An aspartate in a loop, one of several acidic residues set among valines, leucines and arginines, marks the binding site on the target, a glutaredoxin-like domain-containing protein from Actinomycetes. The binder is a nanobody. All structures and effects described here are predicted, and none is measured.

Target sequence: MNDQSGDSTAEASTAPATTAPVTVTLMVRRTCGSCARVREQISPVCAALGVRLEVVDVDAETALAVEFGDRVPVVLVDDEEIACWEIDDEELEDAVRAARAARA

Starting nanobody: EVQVVESGGGLVQPGGSLRLSCAASGFTSDSIVLTVAWYRQAPGNQHERVAIIILQTLRHYPDSVKGRFTISRDNAKNTGYLQMNSLKSEDTAVYYCARLVQYFEGFENYDYWGQGTQVTVSS

A model of the two together, with the target as the first chain:
Amino acid sequence: MNDQSGDSTAEASTAPATTAPVTVTLMVRRTCGSCARVREQISPVCAALGVRLEVVDVDAETALAVEFGDRVPVVLVDDEEIACWEIDDEELEDAVRAARAARA
Amino acid sequence: EVQVVESGGGLVQPGGSLRLSCAASGFTSDSIVLTVAWYRQAPGNQHERVAIIILQTLRHYPDSVKGRFTISRDNAKNTGYLQMNSLKSEDTAVYYCARLVQYFEGFENYDYWGQGTQVTVSS
Repeated sequence: MNDQSGDSTAEASTAPATTAPVTVTLMVRRTCGSCARVREQISPVCAALGVRLEVVDVDAETALAVEFGDRVPVVLVDDEEIACWEIDDEELEDAVRAARAARA
Repeated sequence: EVQVVESGGGLVQPGGSLRLSCAASGFTSDSIVLTVAWYRQAPGNQHERVAIIILQTLRHYPDSVKGRFTISRDNAKNTGYLQMNSLKSEDTAVYYCARLVQYFEGFENYDYWGQGTQVTVSS
């Protein structure tokens, strides 16, 4: 993809579809059974919505363990915490739609 | 494979400013860059972490640089930055960028380090 200033062709504005998409992040611990359950629950929801799901083991970094470790699983959309422990599919879908609208 | 390259070091007078950059490439879609961190090492000393950004928002600094250094990252460019203001002679060091990358399968964590860039603060 070559992005050059000053190029004005008829369909140039349709190229923005490659901008960074909304990301869903799930904060987990490796020994957390409910984290595994929530991961399995939301993986197909993220796939259906066409969003990247990032799964983060909070024990990889001390600051993450301090911030999130007692509250895993934690669901974030574009770095904003949406829920912890549980989320229903509609809550996640609504948060993703809201994040997409904010980017538009 | 994964490469990390620092730039922006140099010689500056006390009170001056520098902006370091940390460009990276070679990440796959099955991974996340969890942190971008800046460390420094002066001769005879151990590495000191001077800034870390976790994901996109959680930032930490030691008291020695707090208020003077600001870390940021631009995920679209795979680049981290360290803005250093009000530089002092004690800030003279080689500055290293480190990236903690986690792979989704198996939660494997890897640290990737750049080669370092020299910052010298002298009158």

Numbering is sequential along each chain and follows no antibody scheme. Each variant is built on, and compared with, the best design so far, called the template.

With Ser31Val and Thr35Lys in CDR1, engagement with the target likely intensifies greatly. Binder Thr35 only rests against target Glu61, whereas lysine adds a salt bridge. Val31 keeps a backbone hydrogen bond to target Arg52, which now also pairs with binder Asp30. The new charge pairs plausibly explain the gain, although neither change is tested alone. This variant becomes the template.

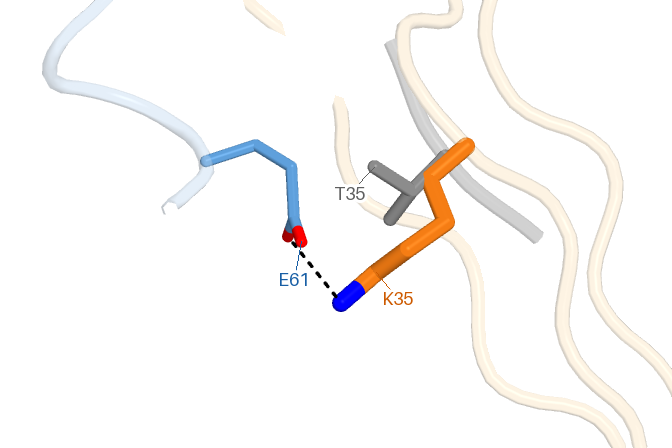
Thr35Lys beside target Glu61, with the old side chain in gray, the new one in orange and the target in blue. Here and below, any dashes link polar atoms that lie close in one sampled model; only those that persist from model to model count as bonds in the text.

Against the template, Ile32Val, Gln56Tyr, Leu100Arg and Asn109Arg are predicted to make a poorer binder. In CDR3, Arg100 gains a salt bridge to target Glu61, but binder Lys35 already serves that acid. Tyr56 in CDR2 trades a backbone hydrogen bond to target Asp79 for a hydrogen bond to Glu54. Binder Asp30 and Phe104 both release target Arg52, which may outweigh the additions.

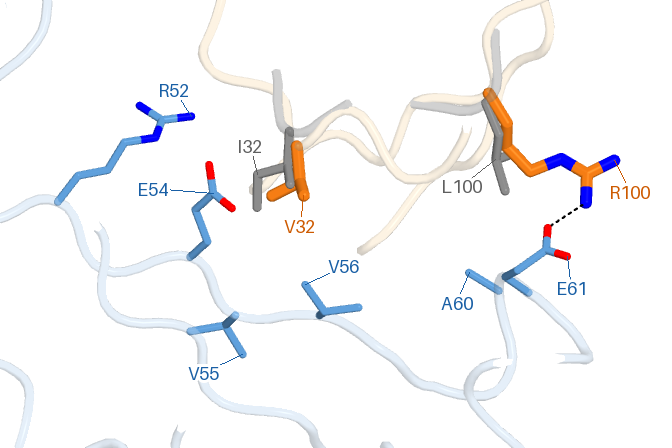
Ile32Val and Leu100Arg with target Glu54, Val56, Ala60 and Glu61.

Between the template and the Lys35Arg, Phe104Tyr variant, the better predicted binder is the template. Arg35 retains the salt bridge to target Glu61 without lysine's packing. In CDR3, Tyr104 leaves target Arg52 and Glu54 and only grazes Val55. Either loss of close fit could account for the decline.

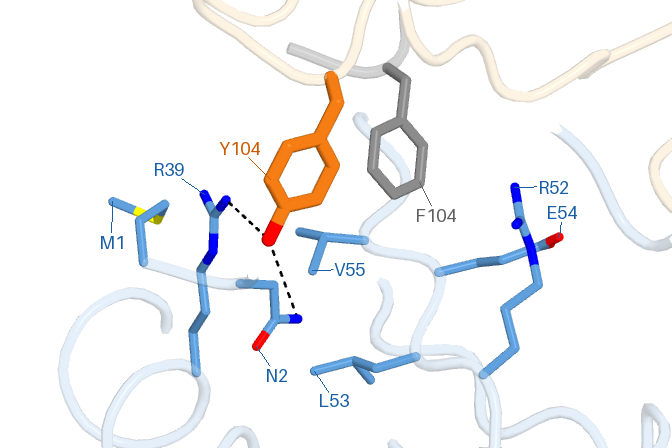
Phe104Tyr with target Arg52, Glu54 and Val55.

If Thr57Asn and Phe104Leu are applied, modelled binding drops sharply. In the template, Thr57 of CDR2 hydrogen bonds to target Asp79 through both backbone and side chain, and Phe104 lies against target Arg52 and Glu54. The variant cannot be placed reliably, so the fate of those contacts is unknown.

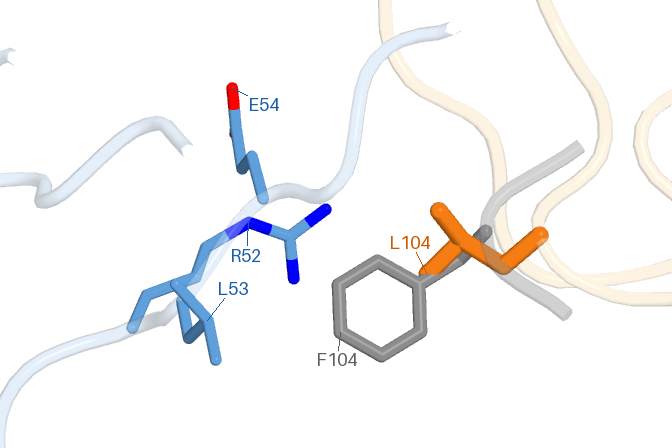
Phe104Leu laid onto the template pose, near target Arg52, Leu53 and Glu54.

Gln56Arg, Arg59Thr, Phe104Arg and Phe107Leu are expected to leave binding about as it is. Arg56 forms salt bridges with target Glu54 and Asp79. Arg104 bonds to the backbone of target Leu53 but brings its positive charge near Arg52, a possible offsetting cost. Leu107 keeps most of the phenylalanine's packing, and binder position 59 has no stable contact either way.

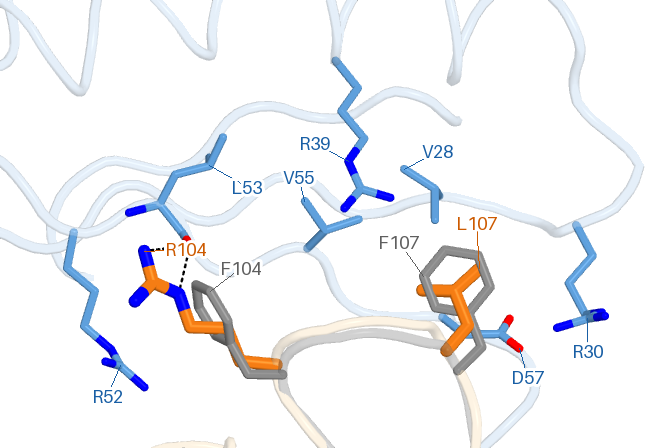
Phe107Leu and Phe104Arg with target Val28, Arg30, Arg52, Leu53 and Asp57.

With Asp30Trp, Ile54Arg, Leu55Val and Phe107Asp, engagement likely fades severely, and no dependable pose emerges. The changes remove the acid paired with target Arg52 and alter both CDR2 side chains resting on target Leu64. They also put a carboxylate where Phe107 meets target Val28, Val55 and Asp57. Charges at formerly nonpolar contacts are a plausible cause.

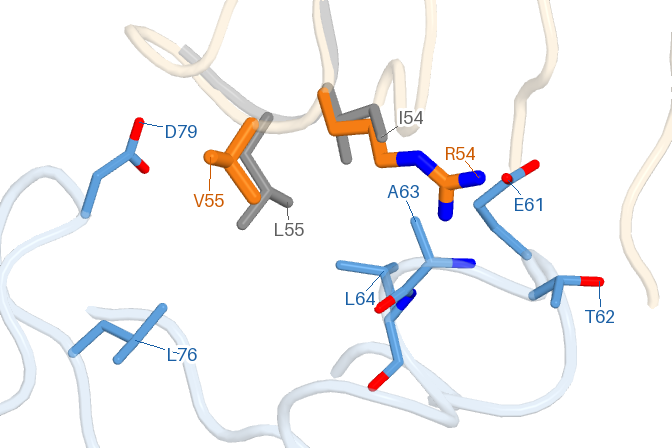
Ile54Arg and Leu55Val laid onto the template pose, near target Glu61, Leu64 and Asp79.

Relative to the template, Asp30Phe, Leu58Ile, Phe104Thr and Asn109Ser are predicted to give a much poorer binder. Its position on the target is uncertain. Phenylalanine cannot replace the salt bridge from binder Asp30 to target Arg52, and Thr104 offers that arginine less surface, so this part of the interface may be doubly weakened.

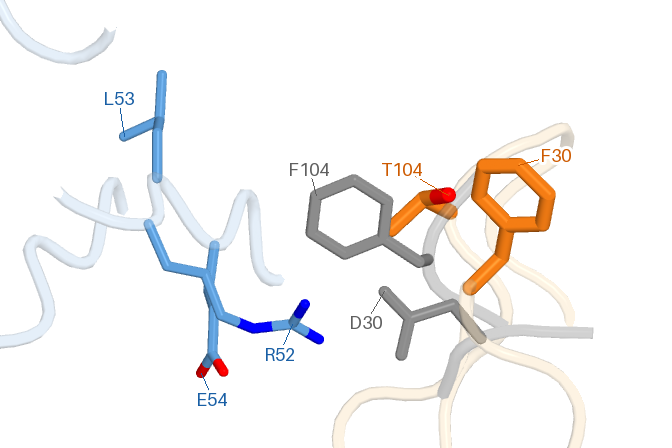
Phe104Thr and Asp30Phe laid onto the template pose, near target Arg52 and Glu54.

Of the template and the Ile32Tyr, Gln56Asn variant, the template is computed to bind better. Tyr32 in CDR1 adds a hydrogen bond to target Thr25, but the shorter Asn56 no longer holds target Asp79. The nanobody shifts and loses hydrogen bonds to target Arg52 and Asp57, perhaps to accommodate the ring or because CDR2 is less firmly held.

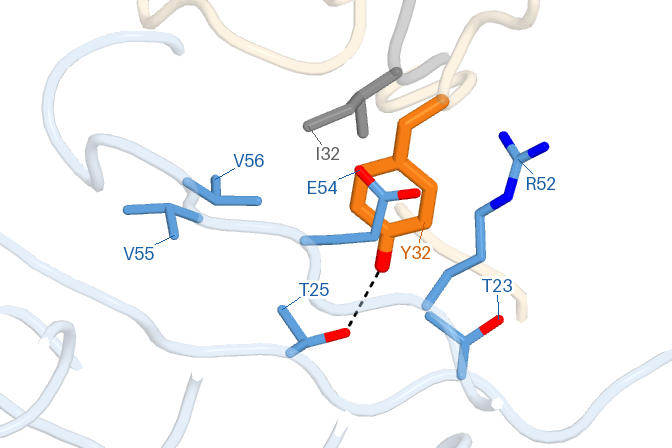
Ile32Tyr with target Thr25, Glu54 and Val56.

When Ile54Leu, Gln56Arg, Phe104Arg and Asn109Ser are applied, predicted binding rises substantially. In a shifted pose, Arg56 bridges target Glu54 and Asp79, hydrogen bonds to Thr25 and lies against Thr23, as suits a long cation between two acids. Leu54 covers target Ala63 as well as Leu64, while Ser109 only skims Ala60. Arg104 pairs with target Glu54, which may ease its proximity to Arg52. The same two arginines bring no net gain in the earlier variant containing Arg59Thr, so the accompanying changes appear to matter. All four changes enter the template.

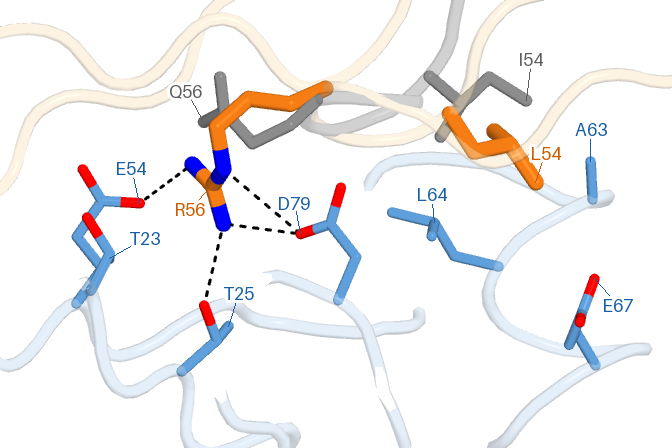
Gln56Arg and Ile54Leu with target Thr23, Thr25, Glu54, Ala63, Leu64 and Asp79.

Ile52Tyr, Leu55Gly, Arg56Leu and Arg104Trp are expected to weaken binding greatly. No trustworthy complex results, but both arginines that pair with target Glu54 are gone, and Gly55 has no side chain to set against target Asp79. Lost charge complementarity is a reasonable, if unproven, explanation.

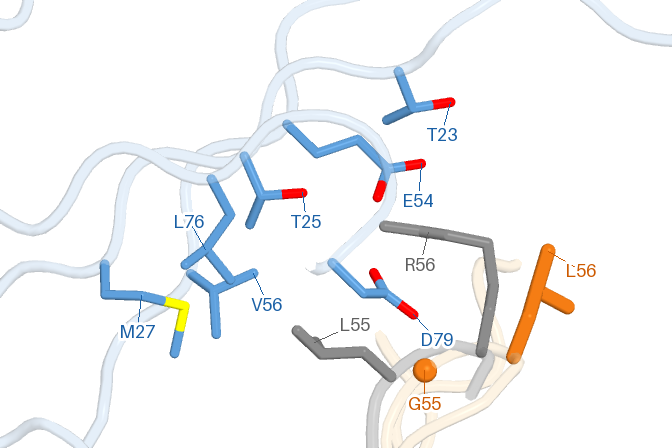
Arg56Leu and Leu55Gly laid onto the template pose, near target Thr25, Glu54 and Asp79.

With Lys35Ser, Arg56Gln, Arg104Ala and Phe107Leu, engagement likely falls steeply. Ser35 scarcely reaches target Glu61, Gln56 touches target Asp79 without a salt bridge, and Ala104 makes no lasting contact. Leu107 stays on the target as the pose moves, so removal of the three positive charges seems the likelier cause.

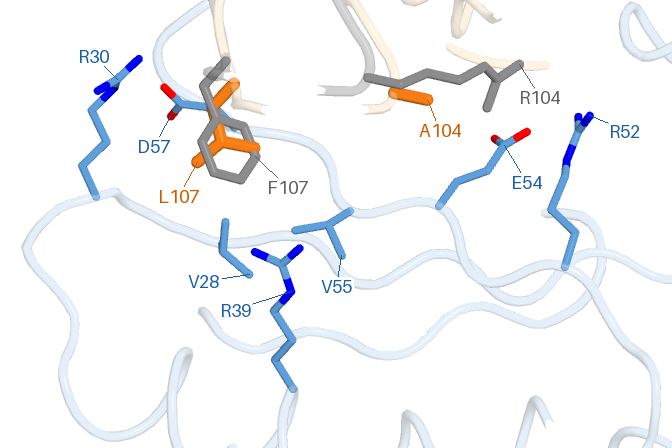
Phe107Leu and Arg104Ala with target Arg30, Arg52, Glu54, Val55 and Asp57.

Against the template, Lys35Ser, Leu58Met, Phe107Leu and Ser109Thr are predicted to yield a far poorer binder. Ser35 again gives up the salt bridge to target Glu61, and in the altered pose binder Arg56 loses its bond to target Thr25. Binder Arg49 takes up Glu61 and Thr109 settles on target Ala60, apparently without compensating.

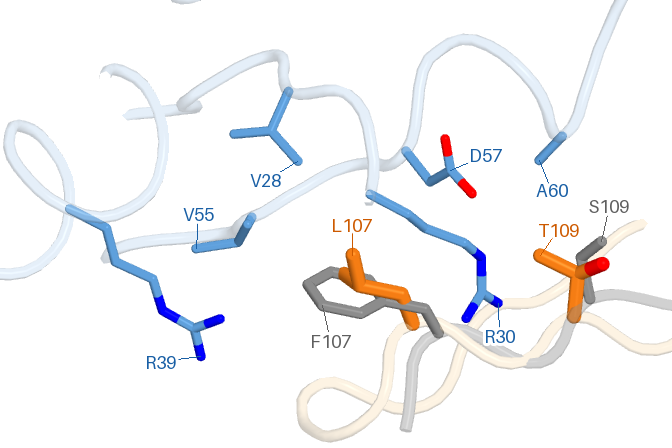
Phe107Leu and Ser109Thr with target Arg30, Val55, Asp57 and Ala60.

Between the template and the Lys35Thr, Phe107Leu variant, the stronger modelled binder is the template. Thr35 still touches target Glu61 but cannot pair with its charge, while Leu107 gains a backbone hydrogen bond to target Arg30. Threonine's retained packing may be why the decline is milder than in the serine variants.

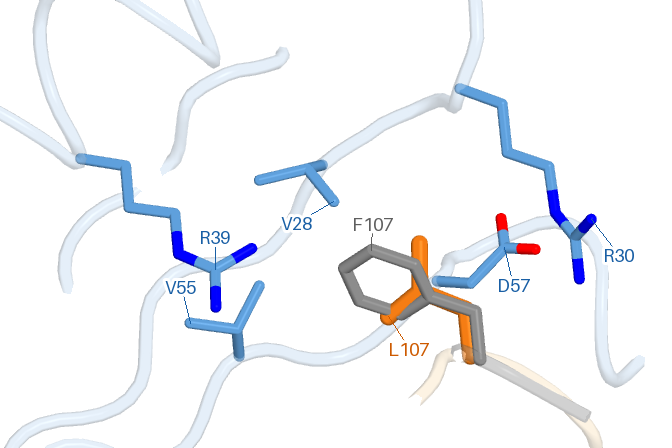
Phe107Leu with target Arg30, Val55 and Asp57.

If Leu58Met and Phe107Leu are applied, computed binding stays roughly flat. Met58 in CDR2 keeps target Phe68 but leaves Asp79, and Leu107 holds target Val55 and Asp57 while its backbone bonds to Arg30. Since this pair is tolerated, the loss of binder Lys35 is the likeliest shared liability of the three preceding variants.

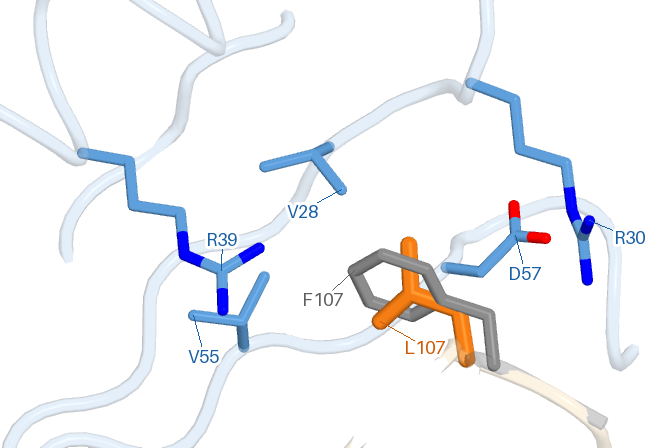
Phe107Leu with target Val28, Arg30, Val55 and Asp57.

With Ile32Glu, Leu55Tyr, Leu58His and Gln102Leu, engagement likely diminishes greatly. Without a credible pose, the causes can only be inferred. Glu32 would face the like charge of target Glu54, and His58 would be a more polar partner for target Phe68. Leu102 in CDR3 lacks the amide that bonds to the target backbone at Val55 and Asp57.

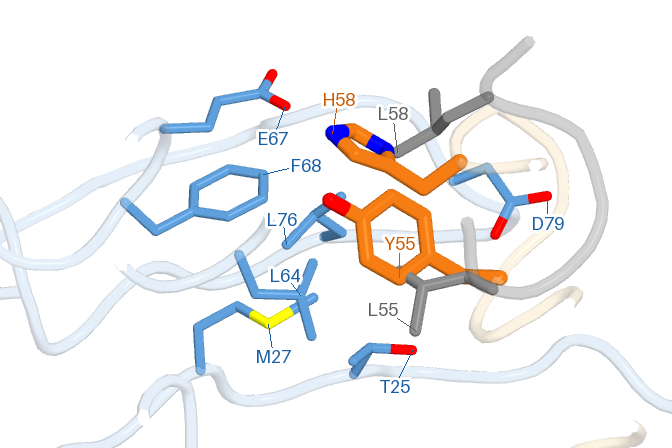
Leu55Tyr and Leu58His with target Leu64, Phe68 and Asp79.

Relative to the template, Leu34Ile, Leu58Met, Phe107Leu and Asp111Glu are predicted to make a better binder. Ile34 in CDR1 keeps target Val56 and releases Leu64. The pose adjusts so that Met58 meets both target Phe68 and Asp79, and Leu107 lies against target Val28, Arg30 and Asp57. Binder Val31 regains its backbone bond to target Arg52, while Arg104 exchanges its salt bridge for a bond to the backbone of target Leu53. Because Leu58Met with Phe107Leu is about neutral, the gain seems to require Leu34Ile, Asp111Glu or both. Glu111 has no persistent target contact, so the contacts cannot explain any part it plays. These four changes are carried forward.

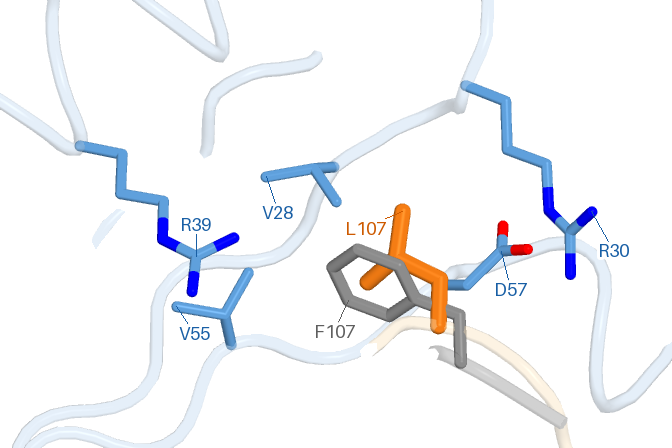
Phe107Leu with target Val28, Arg30 and Asp57.

Ile34Pro, Arg56Asn, Arg104Phe and Leu107Phe are expected to weaken binding severely. Asn56 hydrogen bonds to target Asp79 but forfeits both salt bridges, Phe104 finds no stable partner, and Phe107 retains only target Arg30. Pro34 still touches target Val56, yet binder Asp30 and Ile32 lose contacts, suggesting that proline may strain CDR1.

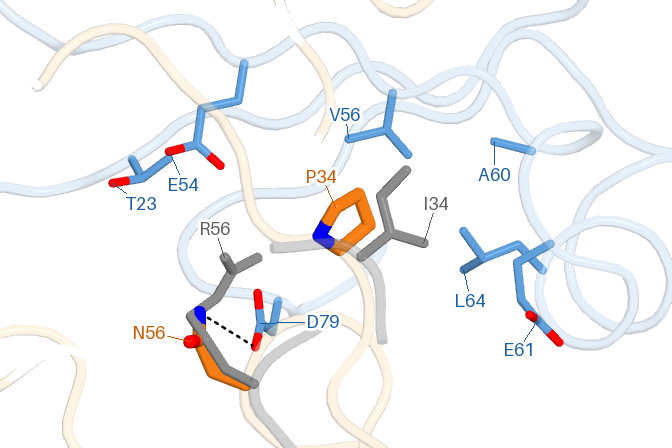
Arg56Asn and Ile34Pro with target Glu54, Val56 and Asp79.

The best design overall carries Ser31Val, Leu34Ile, Thr35Lys, Ile54Leu, Gln56Arg, Leu58Met, Phe104Arg, Phe107Leu, Asn109Ser and Asp111Glu. It is predicted to bind far better than the starting nanobody, with a confidently modelled interface.

Final sequence: EVQVVESGGGLVQPGGSLRLSCAASGFTSDVIVIKVAWYRQAPGNQHERVAIILLRTMRHYPDSVKGRFTISRDNAKNTGYLQMNSLKSEDTAVYYCARLVQYREGLESYEYWGQGTQVTVSS

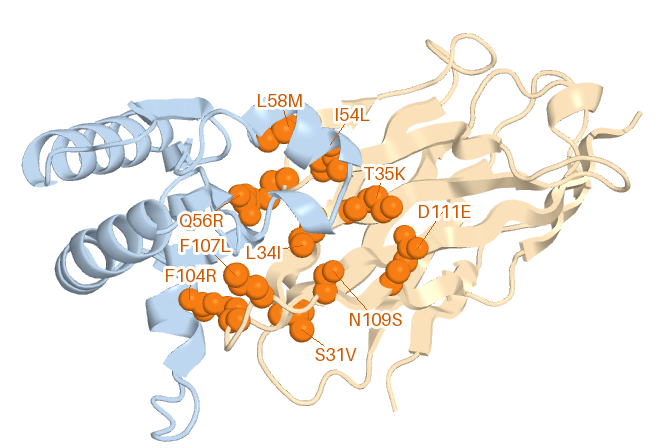
The final complex, with the target in pale blue, the binder in pale orange and side chains that differ from the start as orange spheres.

The predictions favor a binder that meets this target's acids with long, positive side chains: lysine at position 35 for target Glu61, and arginine at 56 between target Glu54 and Asp79. They also favor keeping binder Asp30 opposite target Arg52, Thr57 bonded to target Asp79, and the Gln102 amide along the target backbone. Nonpolar side chains complete the fit, with binder positions 32 and 34 on target Val56, 54 on Leu64, 58 on Phe68, and leucine or phenylalanine at 107 near Val28. Arginine at 104 is accommodated despite the nearby target Arg52.

The predictions disfavor shortening binder Lys35 or Arg56, replacing Asp30 with an aromatic residue, and placing charges at positions 32, 54 or 107. Every variant combines several changes, so these preferences are inferences, firmest where the pattern recurs, as at positions 35 and 56.